# A nanobody against CutC, one change at a time

The target is the copper homeostasis protein CutC from Paenibacillus.

Target sequence: MILEVIATCAEDAVVAEAHGADRLELVTAVTEGGLTPGIGLVRQVVKSVNIPVHVMVRPHSRSFLYSEADIRTMEEEARAIEDAGAAGIVFGALTADRRIDEAALARILAASGGMNVTFHRAFDELASLPQGLHTLLRRTPG

Starting nanobody, numbered in order along the chain: EVQLVESGGGVVQPGGSLRLSCVASRILFSDSIMAWYRQTPGNQRDWLATIFSSGILAYADSVKGRFTVSRDNAKNTVYLQMNSLRPEDTALYYCRDIIRDYWGQGTLVTVSS

Structure prediction before any mutation:
Amino acid sequence: MILEVIATCAEDAVVAEAHGADRLELVTAVTEGGLTPGIGLVRQVVKSVNIPVHVMVRPHSRSFLYSEADIRTMEEEARAIEDAGAAGIVFGALTADRRIDEAALARILAASGGMNVTFHRAFDELASLPQGLHTLLRRTPG
Amino acid sequence: EVQLVESGGGVVQPGGSLRLSCVASRILFSDSIMAWYRQTPGNQRDWLATIFSSGILAYADSVKGRFTVSRDNAKNTVYLQMNSLRPEDTALYYCRDIIRDYWGQGTLVTVSS
């Protein structure tokens, strides 16, 4: 089990590490559920801590249904985040019928340059709707 | 719980080939999104390739054209065919179920003359 802490600035990132966080999820606009932070903040946080930093890639909060322009923006953000030395990105995208947008995910993975990709909580909650859970995500038999 | 078991690693000379396998248990494999990663000592795991439930494939630039990911849903298995291997491909190779965030234990590949 790891402790992942959401951070929105370098000071909070340092405090989180000092108090035992194993990984950070770096976001801005928490009132919108977390959006892509500015690249300057990403660089500063990566320099300020030794634990892995995963960075939100989410251009807006209107939906998880992204236009081509949105996807191109997310590709550029993923490249910049990788160049900044982040350990991973946090991502999610849906098709109009509320299935995982595999084409978008493929593009983001390719742009991420080998960073780890995880799904963010807001996407998981949307995907857990009865139809969405059955269609989008499979639970592991336990 | 989900178990992912990699196999097929070993020692090969530069320019050689290996085929890695990852067998998944206790999941509905046909809907899974499966990926391969590798790790060298002291470094983070690097993404290499993903095979989607739809059949879409994605590759990292470092392996594009040399590595091929494929799957056999009847056997709950994902494969990584690695050709034209180089010393820098030496690493511990992992498979991952991306959505469920499960990882295998890894299989070691060593490329040396």

Every structure here, and every effect on binding, was computed from how a structure prediction model judged the interface; none of it was measured.

## The second loop on the target's helix

The first variant made one change in the binder, Phe52 to Leu. It ranked worse than the starting design, which therefore stayed the running best. Phe52 sits in the second binding loop, where it lay against the target's Glu102, Leu105, Ala106 and Leu109, all on one helix. Leu52 kept only Glu102 and Leu105. Leucine is smaller than phenylalanine and has no ring, so in this setting it probably covered too little of the helix.

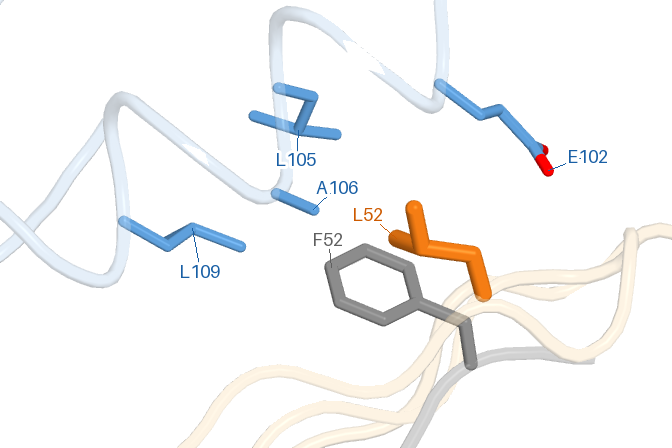
Close-up of Phe52 to Leu, with the old side chain in gray, the new one in orange, and the target's Glu102, Leu105, Ala106 and Leu109 in blue. These views use one predicted model apiece and draw its polar contacts as dashes; the text counts only contacts that most of the models share.

The next variant made two changes, Ala58 to Val in the second loop and Ile99 to Phe in the third. Together they came out ahead in the prediction, and this became the running best. Ala58 had touched only the target's Ala106; Val58 also reached Leu109 and Ala110. Residue 99 went from touching Ile100 and Phe119 to touching Ile100 alone. The whole binder shifted a little, and its Ile33 and Phe52 both picked up Phe119. Valine's extra bulk suits a nonpolar stretch of helix, but the changes came as a pair, so neither can claim the gain.

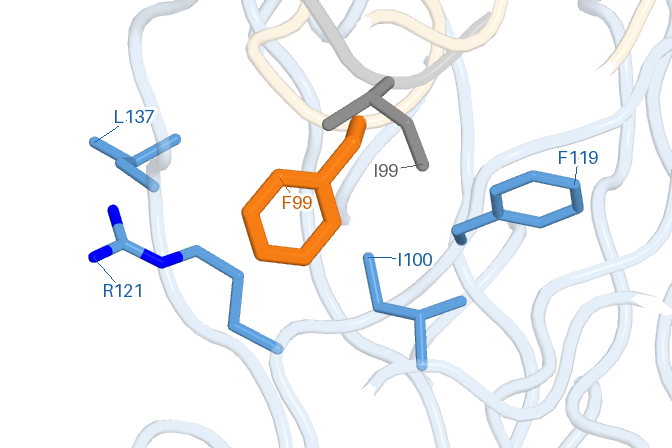
Close-up of Ile99 to Phe, with the target's Ile100, Phe119, Arg121 and Leu137.

## The first loop, and residues 52 and 53 beside Glu102

Now to the first loop, and the change Ile33 to Phe. This variant was predicted to bind more weakly than the running best, so it was set aside. Ile33 had rested on the target's Ile100 and Phe119. Phe33 held both and added Glu102, yet the binder shifted, and the backbone hydrogen bond from its Ser53 to Glu102 disappeared. The likely trouble is size: the larger ring made its own contact while unsettling a neighbor's.

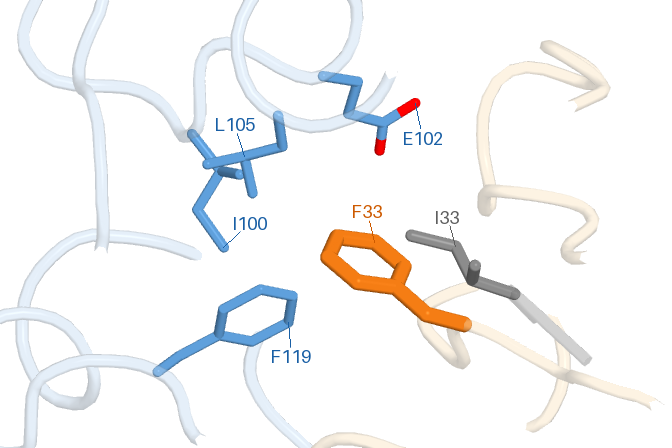
Close-up of Ile33 to Phe, with the target's Ile100, Glu102, Leu105 and Phe119.

Next came Ser53 to Val, in the second loop. It ranked level with the running best, which stayed as it was. Ser53 had met the target's Glu102 twice, through its backbone and through its side chain. Valine has no polar group on its side chain, so only the backbone hydrogen bond remained. Elsewhere, the binder's Phe99 gained contact with Phe123. The side-chain bond at 53 was apparently worth little here.

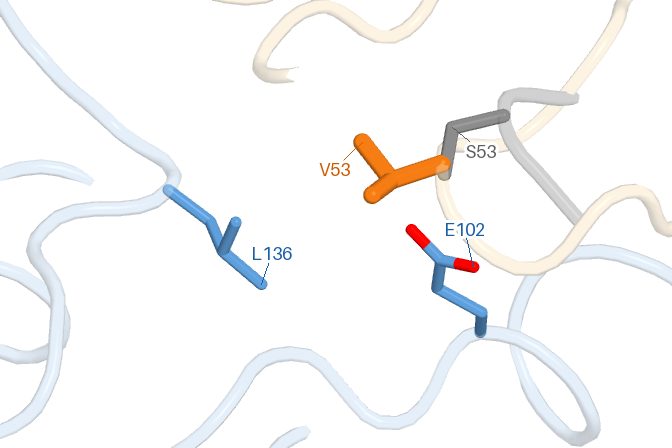
Close-up of Ser53 to Val, with the target's Glu102 and Leu136.

The following variant returned to residue 52 with Phe52 to Asp. The predicted loss was large, and the running best was unchanged. Before the change, Phe52 covered the target's Glu102, Leu105, Ala106, Leu109 and Phe119. With Asp52 the model could not settle on a reliable placement, so there are no new contacts to compare. Charge offers a plausible reason: aspartate is negative, and here it would face mostly nonpolar side chains and the like charge of Glu102.

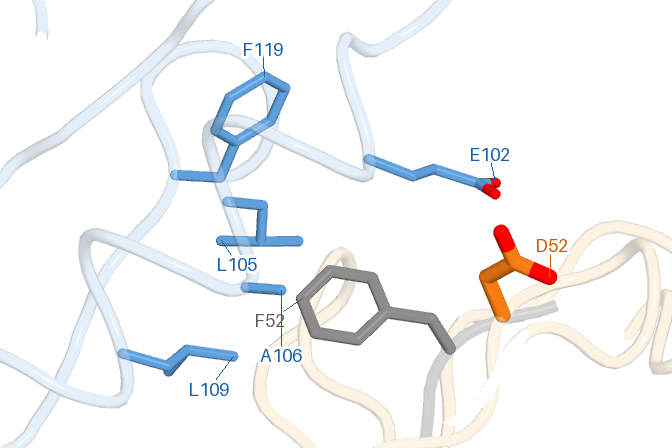
Close-up of Phe52 to Asp, with the target's Glu102, Leu105, Ala106, Leu109 and Phe119.

Two neighboring changes came next, Phe52 to Gln and Ser53 to Arg. This variant fell far behind in the prediction, and the running best carried on. The contacts at stake were Phe52's broad nonpolar patch and Ser53's two hydrogen bonds to Glu102. Again the model gave no dependable placement. Arginine's positive charge might look attractive beside Glu102, but glutamine put a polar group where the phenylalanine had been. That could explain the loss, though the pair can't be separated.

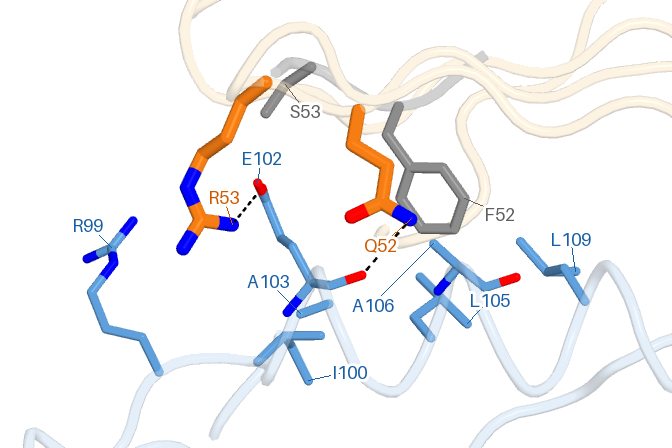
Close-up of Phe52 to Gln and Ser53 to Arg, with the target's Arg99, Ile100, Glu102, Ala103, Leu105, Ala106 and Leu109.

## The third loop along the target's strand

We move to the third loop, and the change Ile98 to Met. This variant was predicted to bind more tightly, and it became the running best. Ile98 had touched only Phe119, on a strand of the target. Met98 touched Phe119 and Val117 as well. Methionine is nonpolar like isoleucine, but longer and more flexible, which probably helped it reach both.

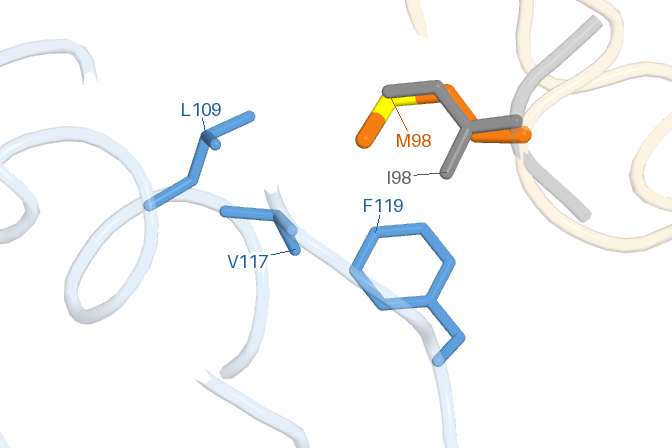
Close-up of Ile98 to Met, with the target's Leu109, Val117 and Phe119.

One residue along, the change was Phe99 to Gly. There was no clear difference in rank, and the running best stayed. Phe99 had been lying against the target's Ile100 and Phe119. Glycine has no side chain to do that, but its backbone formed a hydrogen bond to Arg121. That new bond may have made up for the lost packing.

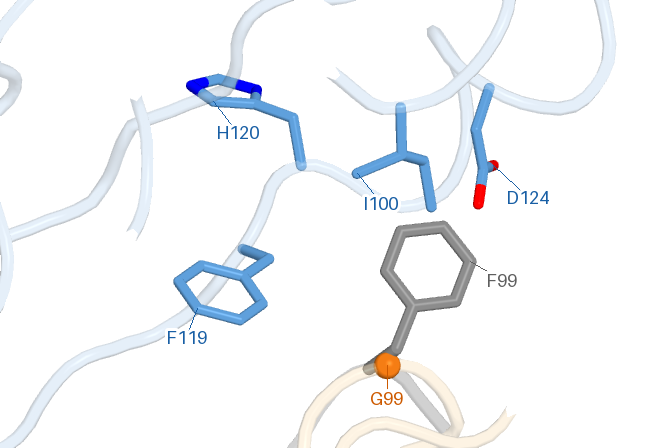
Close-up of Phe99 to Gly, with the target's Ile100, Phe119, His120 and Asp124.

Then two changes in different loops, Ser53 to His and Arg96 to Leu. The result was about even with the running best, which was kept. Ser53's side-chain hydrogen bond to Glu102 gave way to one from the backbone of His53. Arg96, in the third loop, had used its side chain to bond with the target's Asn116 and with the backbone of Val117. Leu96 is nonpolar and made no lasting contact. Meanwhile, the binder's Tyr37 formed a hydrogen bond to the backbone of Val117, and Met98 formed one, backbone to backbone, with Phe119. These may have covered for the arginine.

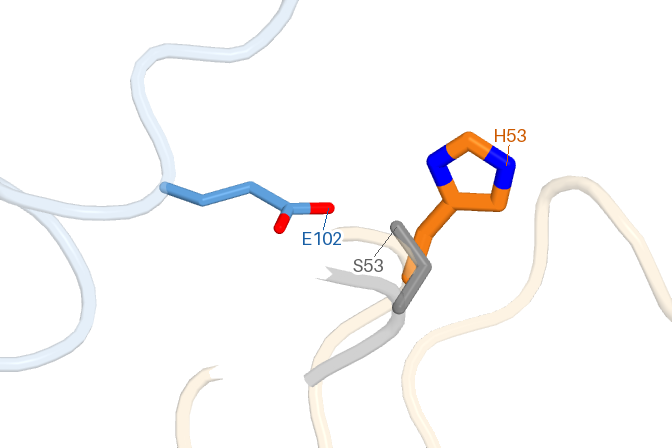
Close-up of Ser53 to His, with the target's Glu102.

Residue 99 came up again, this time as Phe99 to Thr. This variant, too, was a near tie with the running best, which stayed in place. Threonine is small and partly polar, and it held no lasting contact where Phe99 had touched Ile100 and Phe119. Unlike glycine, it gained no replacement bond. So the contacts don't explain the tie, except to suggest that Phe99's packing counted for little in this version of the binder.

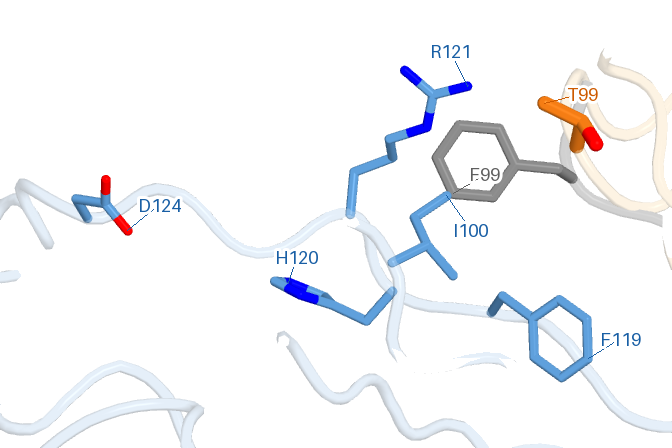
Close-up of Phe99 to Thr, with the target's Ile100, Phe119, His120, Arg121 and Asp124.

Back one residue, to Met98 to Trp. It ranked worse, and the running best held. On contacts at 98 alone you might have expected otherwise: Trp98 touched Leu109, Val117 and Phe119, and its side chain hydrogen-bonded to the backbone of Val117. But the binder shifted. Ile33 and Phe52 both lost Phe119, and Arg96 lost its bond to the backbone of Val117. Tryptophan was probably too big for this spot, gaining contacts at its neighbors' expense.

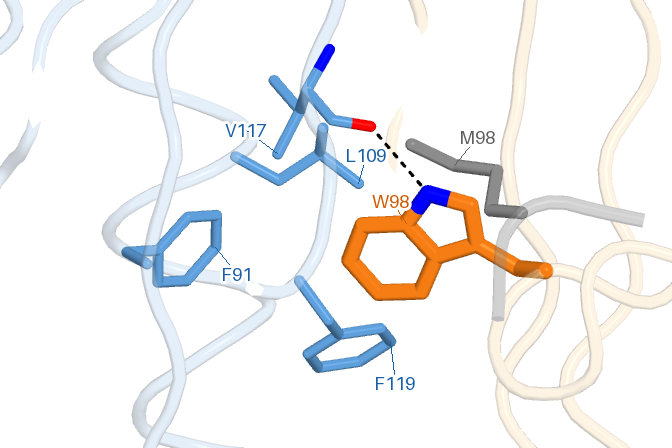
Close-up of Met98 to Trp, with the target's Phe91, Leu109, Val117 and Phe119.

## Ser54 at the helix and Arg96 at the strand

In the second loop again, the change was Ser54 to Pro. It came out behind in the prediction, leaving the running best alone. Ser54 had made two hydrogen bonds to the target's Glu102, one from its backbone and one from its side chain. Pro54 merely rested against Glu102, with neither bond. Proline's side chain is nonpolar, a poor exchange for serine beside a charged glutamate.

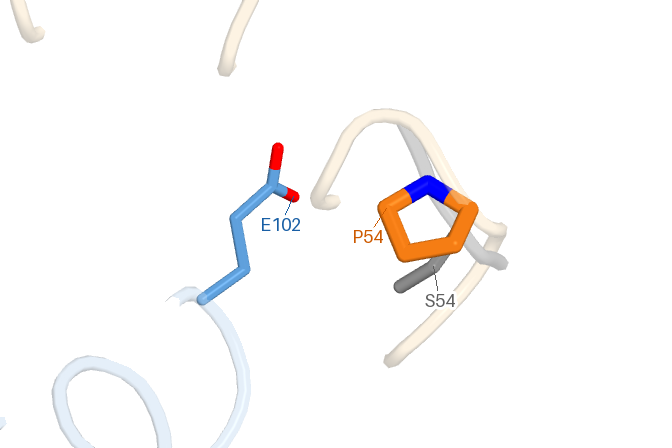
Close-up of Ser54 to Pro, with the target's Glu102.

Now Arg96 to Trp, in the third loop. This one ranked far worse, and the running best was untouched. Both of Arg96's hydrogen bonds, to Asn116 and to the backbone of Val117, were gone, and Trp96 found no lasting contact of its own. The binder shifted, and Ile33 and Phe52 came away from Phe119. Leu96 had lost the same two bonds without a clear drop, although alongside another change, so tryptophan's bulk is the likelier problem.

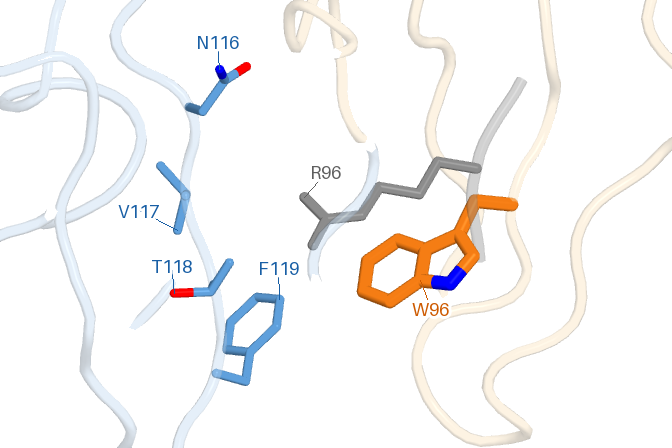
Close-up of Arg96 to Trp, with the target's Asn116, Val117, Thr118 and Phe119.

The next variant paired Phe52 to Ile with Arg96 to Lys. Its predicted loss was large, and the running best remained. Ile52 kept Glu102, Leu105 and Ala106 but let go of Leu109 and Phe119. Lys96, still positively charged, kept hydrogen bonds to Asn116 and to the backbone of Val117, and added Thr118. The binder also shifted, and Ser54 lost its backbone bond to Glu102. With the contacts at 96 intact, the contacts don't fully account for so large a drop, and the two changes can't be told apart.

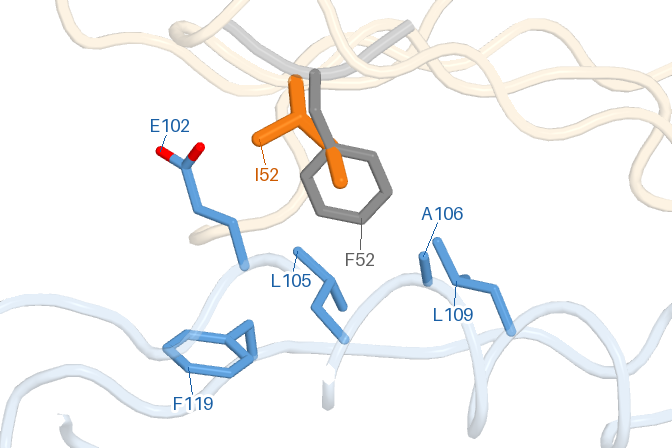
Close-up of Phe52 to Ile, with the target's Glu102, Leu105, Ala106, Leu109 and Phe119.

Another pair followed, Ser54 to Met and Arg96 to Ala. This variant was predicted to bind more weakly, so the running best stood. Met54 kept the backbone hydrogen bond to Glu102 and lay against that residue, but lost the side-chain bond. Ala96, small and nonpolar, made no lasting contact. Polar contacts were lost at both positions, which may explain the result without saying which loss mattered more.

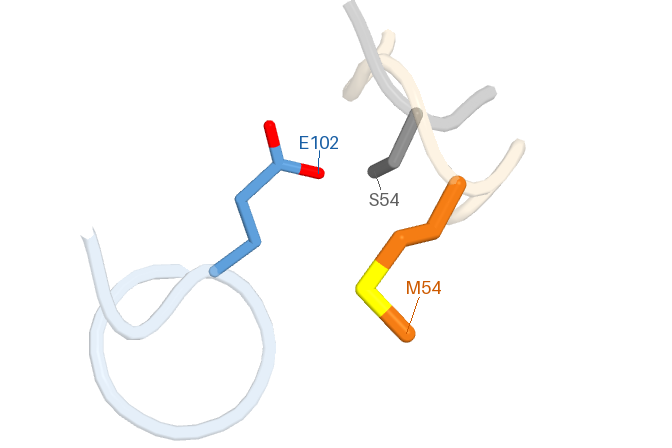
Close-up of Ser54 to Met, with the target's Glu102.

## Residues 52 and 98 in the newer background

Here the change was Phe52 to Leu, the same one that opened the series, but now with Val58, Met98 and Phe99 around it. This time it ranked better, and it became the running best. Leu52 kept Glu102, Leu105 and Ala106 while giving up Leu109 and Phe119. As the binder shifted, Ile33 moved from Phe119 to Ile100 and Leu105, and Gln44, in the framework, gained Pro52 of the target. Perhaps the smaller side chain let the binder settle differently. The contacts don't show which of the earlier changes made the difference.

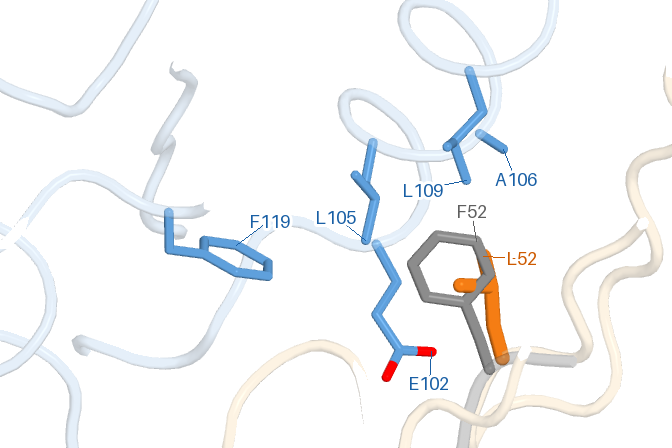
Close-up of Phe52 to Leu, with the target's Glu102, Leu105, Ala106, Leu109 and Phe119.

The next variant took Met98 to Tyr. It fell far behind, and the running best was kept. In this background Met98 had only grazed Leu109, Val117 and Phe119. Tyr98 lay more firmly on Leu109 and Val117, and its side chain hydrogen-bonded to the backbone of Val117. Yet Tyr37 lost its contact with Asn116, and Trp47 lost a backbone-to-backbone hydrogen bond with Gly114. As with tryptophan, a large ring at 98 seems to have crowded the rest.

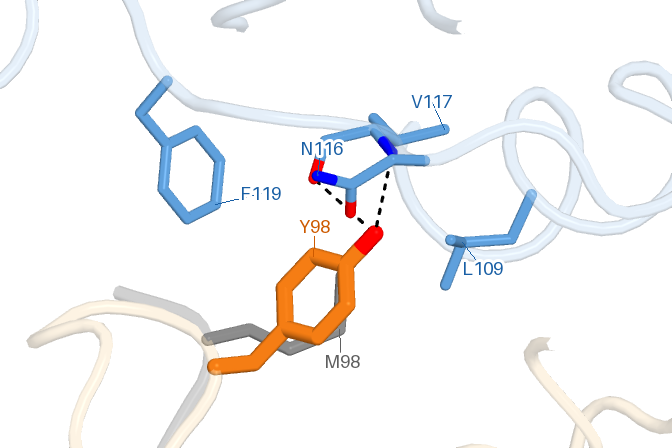
Close-up of Met98 to Tyr, with the target's Leu109, Asn116, Val117 and Phe119.

## The whole interface

The overall best was therefore the variant that brought in Leu52, on top of Val58, Met98 and Phe99. It ranked far better than the starting design.

Best design: EVQLVESGGGVVQPGGSLRLSCVASRILFSDSIMAWYRQTPGNQRDWLATILSSGILVYADSVKGRFTVSRDNAKNTVYLQMNSLRPEDTALYYCRDMFRDYWGQGTLVTVSS

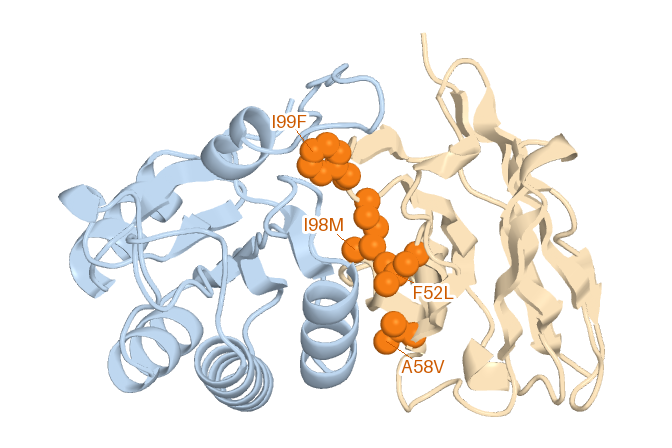
The whole final complex, target in pale blue and binder in pale orange, with the side chains that differ from the start as orange spheres.

## What this target wants from a binder

Start with the helix. For its nonpolar face, around Leu105, Ala106 and Leu109, the predictions favor nonpolar side chains at binder positions 52 and 58. At 52 the best choice depended on the background: Phe was better at first, Leu later. Asp there was strongly disfavored, and Gln and Ile also fared badly, though each came with a second change. Val58 arrived in a winning pair, so its own share is unknown.

Glu102 wants polar company. Ser54 is worth keeping, since Pro cost the design and Met did no better in a pair. Position 53 is more forgiving: Val held level, as did His in a pair, while Arg was tried only beside the poorly ranked Gln52.

Along the strand, the predictions favor a slim, flexible, nonpolar side chain at 98. Met beat Ile, while Trp and Tyr both lost despite making more contacts of their own. At 96, Arg bonds with Asn116 and the backbone of Val117, and Trp should be avoided. Leu96 held level in a pair, so those bonds may not be essential.

At 99, Phe touches a wide patch in the best design, including Ile100, Phe119 and Phe123, but Gly and Thr tied with it in an earlier background. At 33, Ile was favored over the bulkier Phe.

The broadest lesson is to judge a change by the whole interface. Several large side chains gained contacts where they sat and still ranked worse, as contacts elsewhere were lost. And a change that fails once may deserve another try after its neighbors have changed.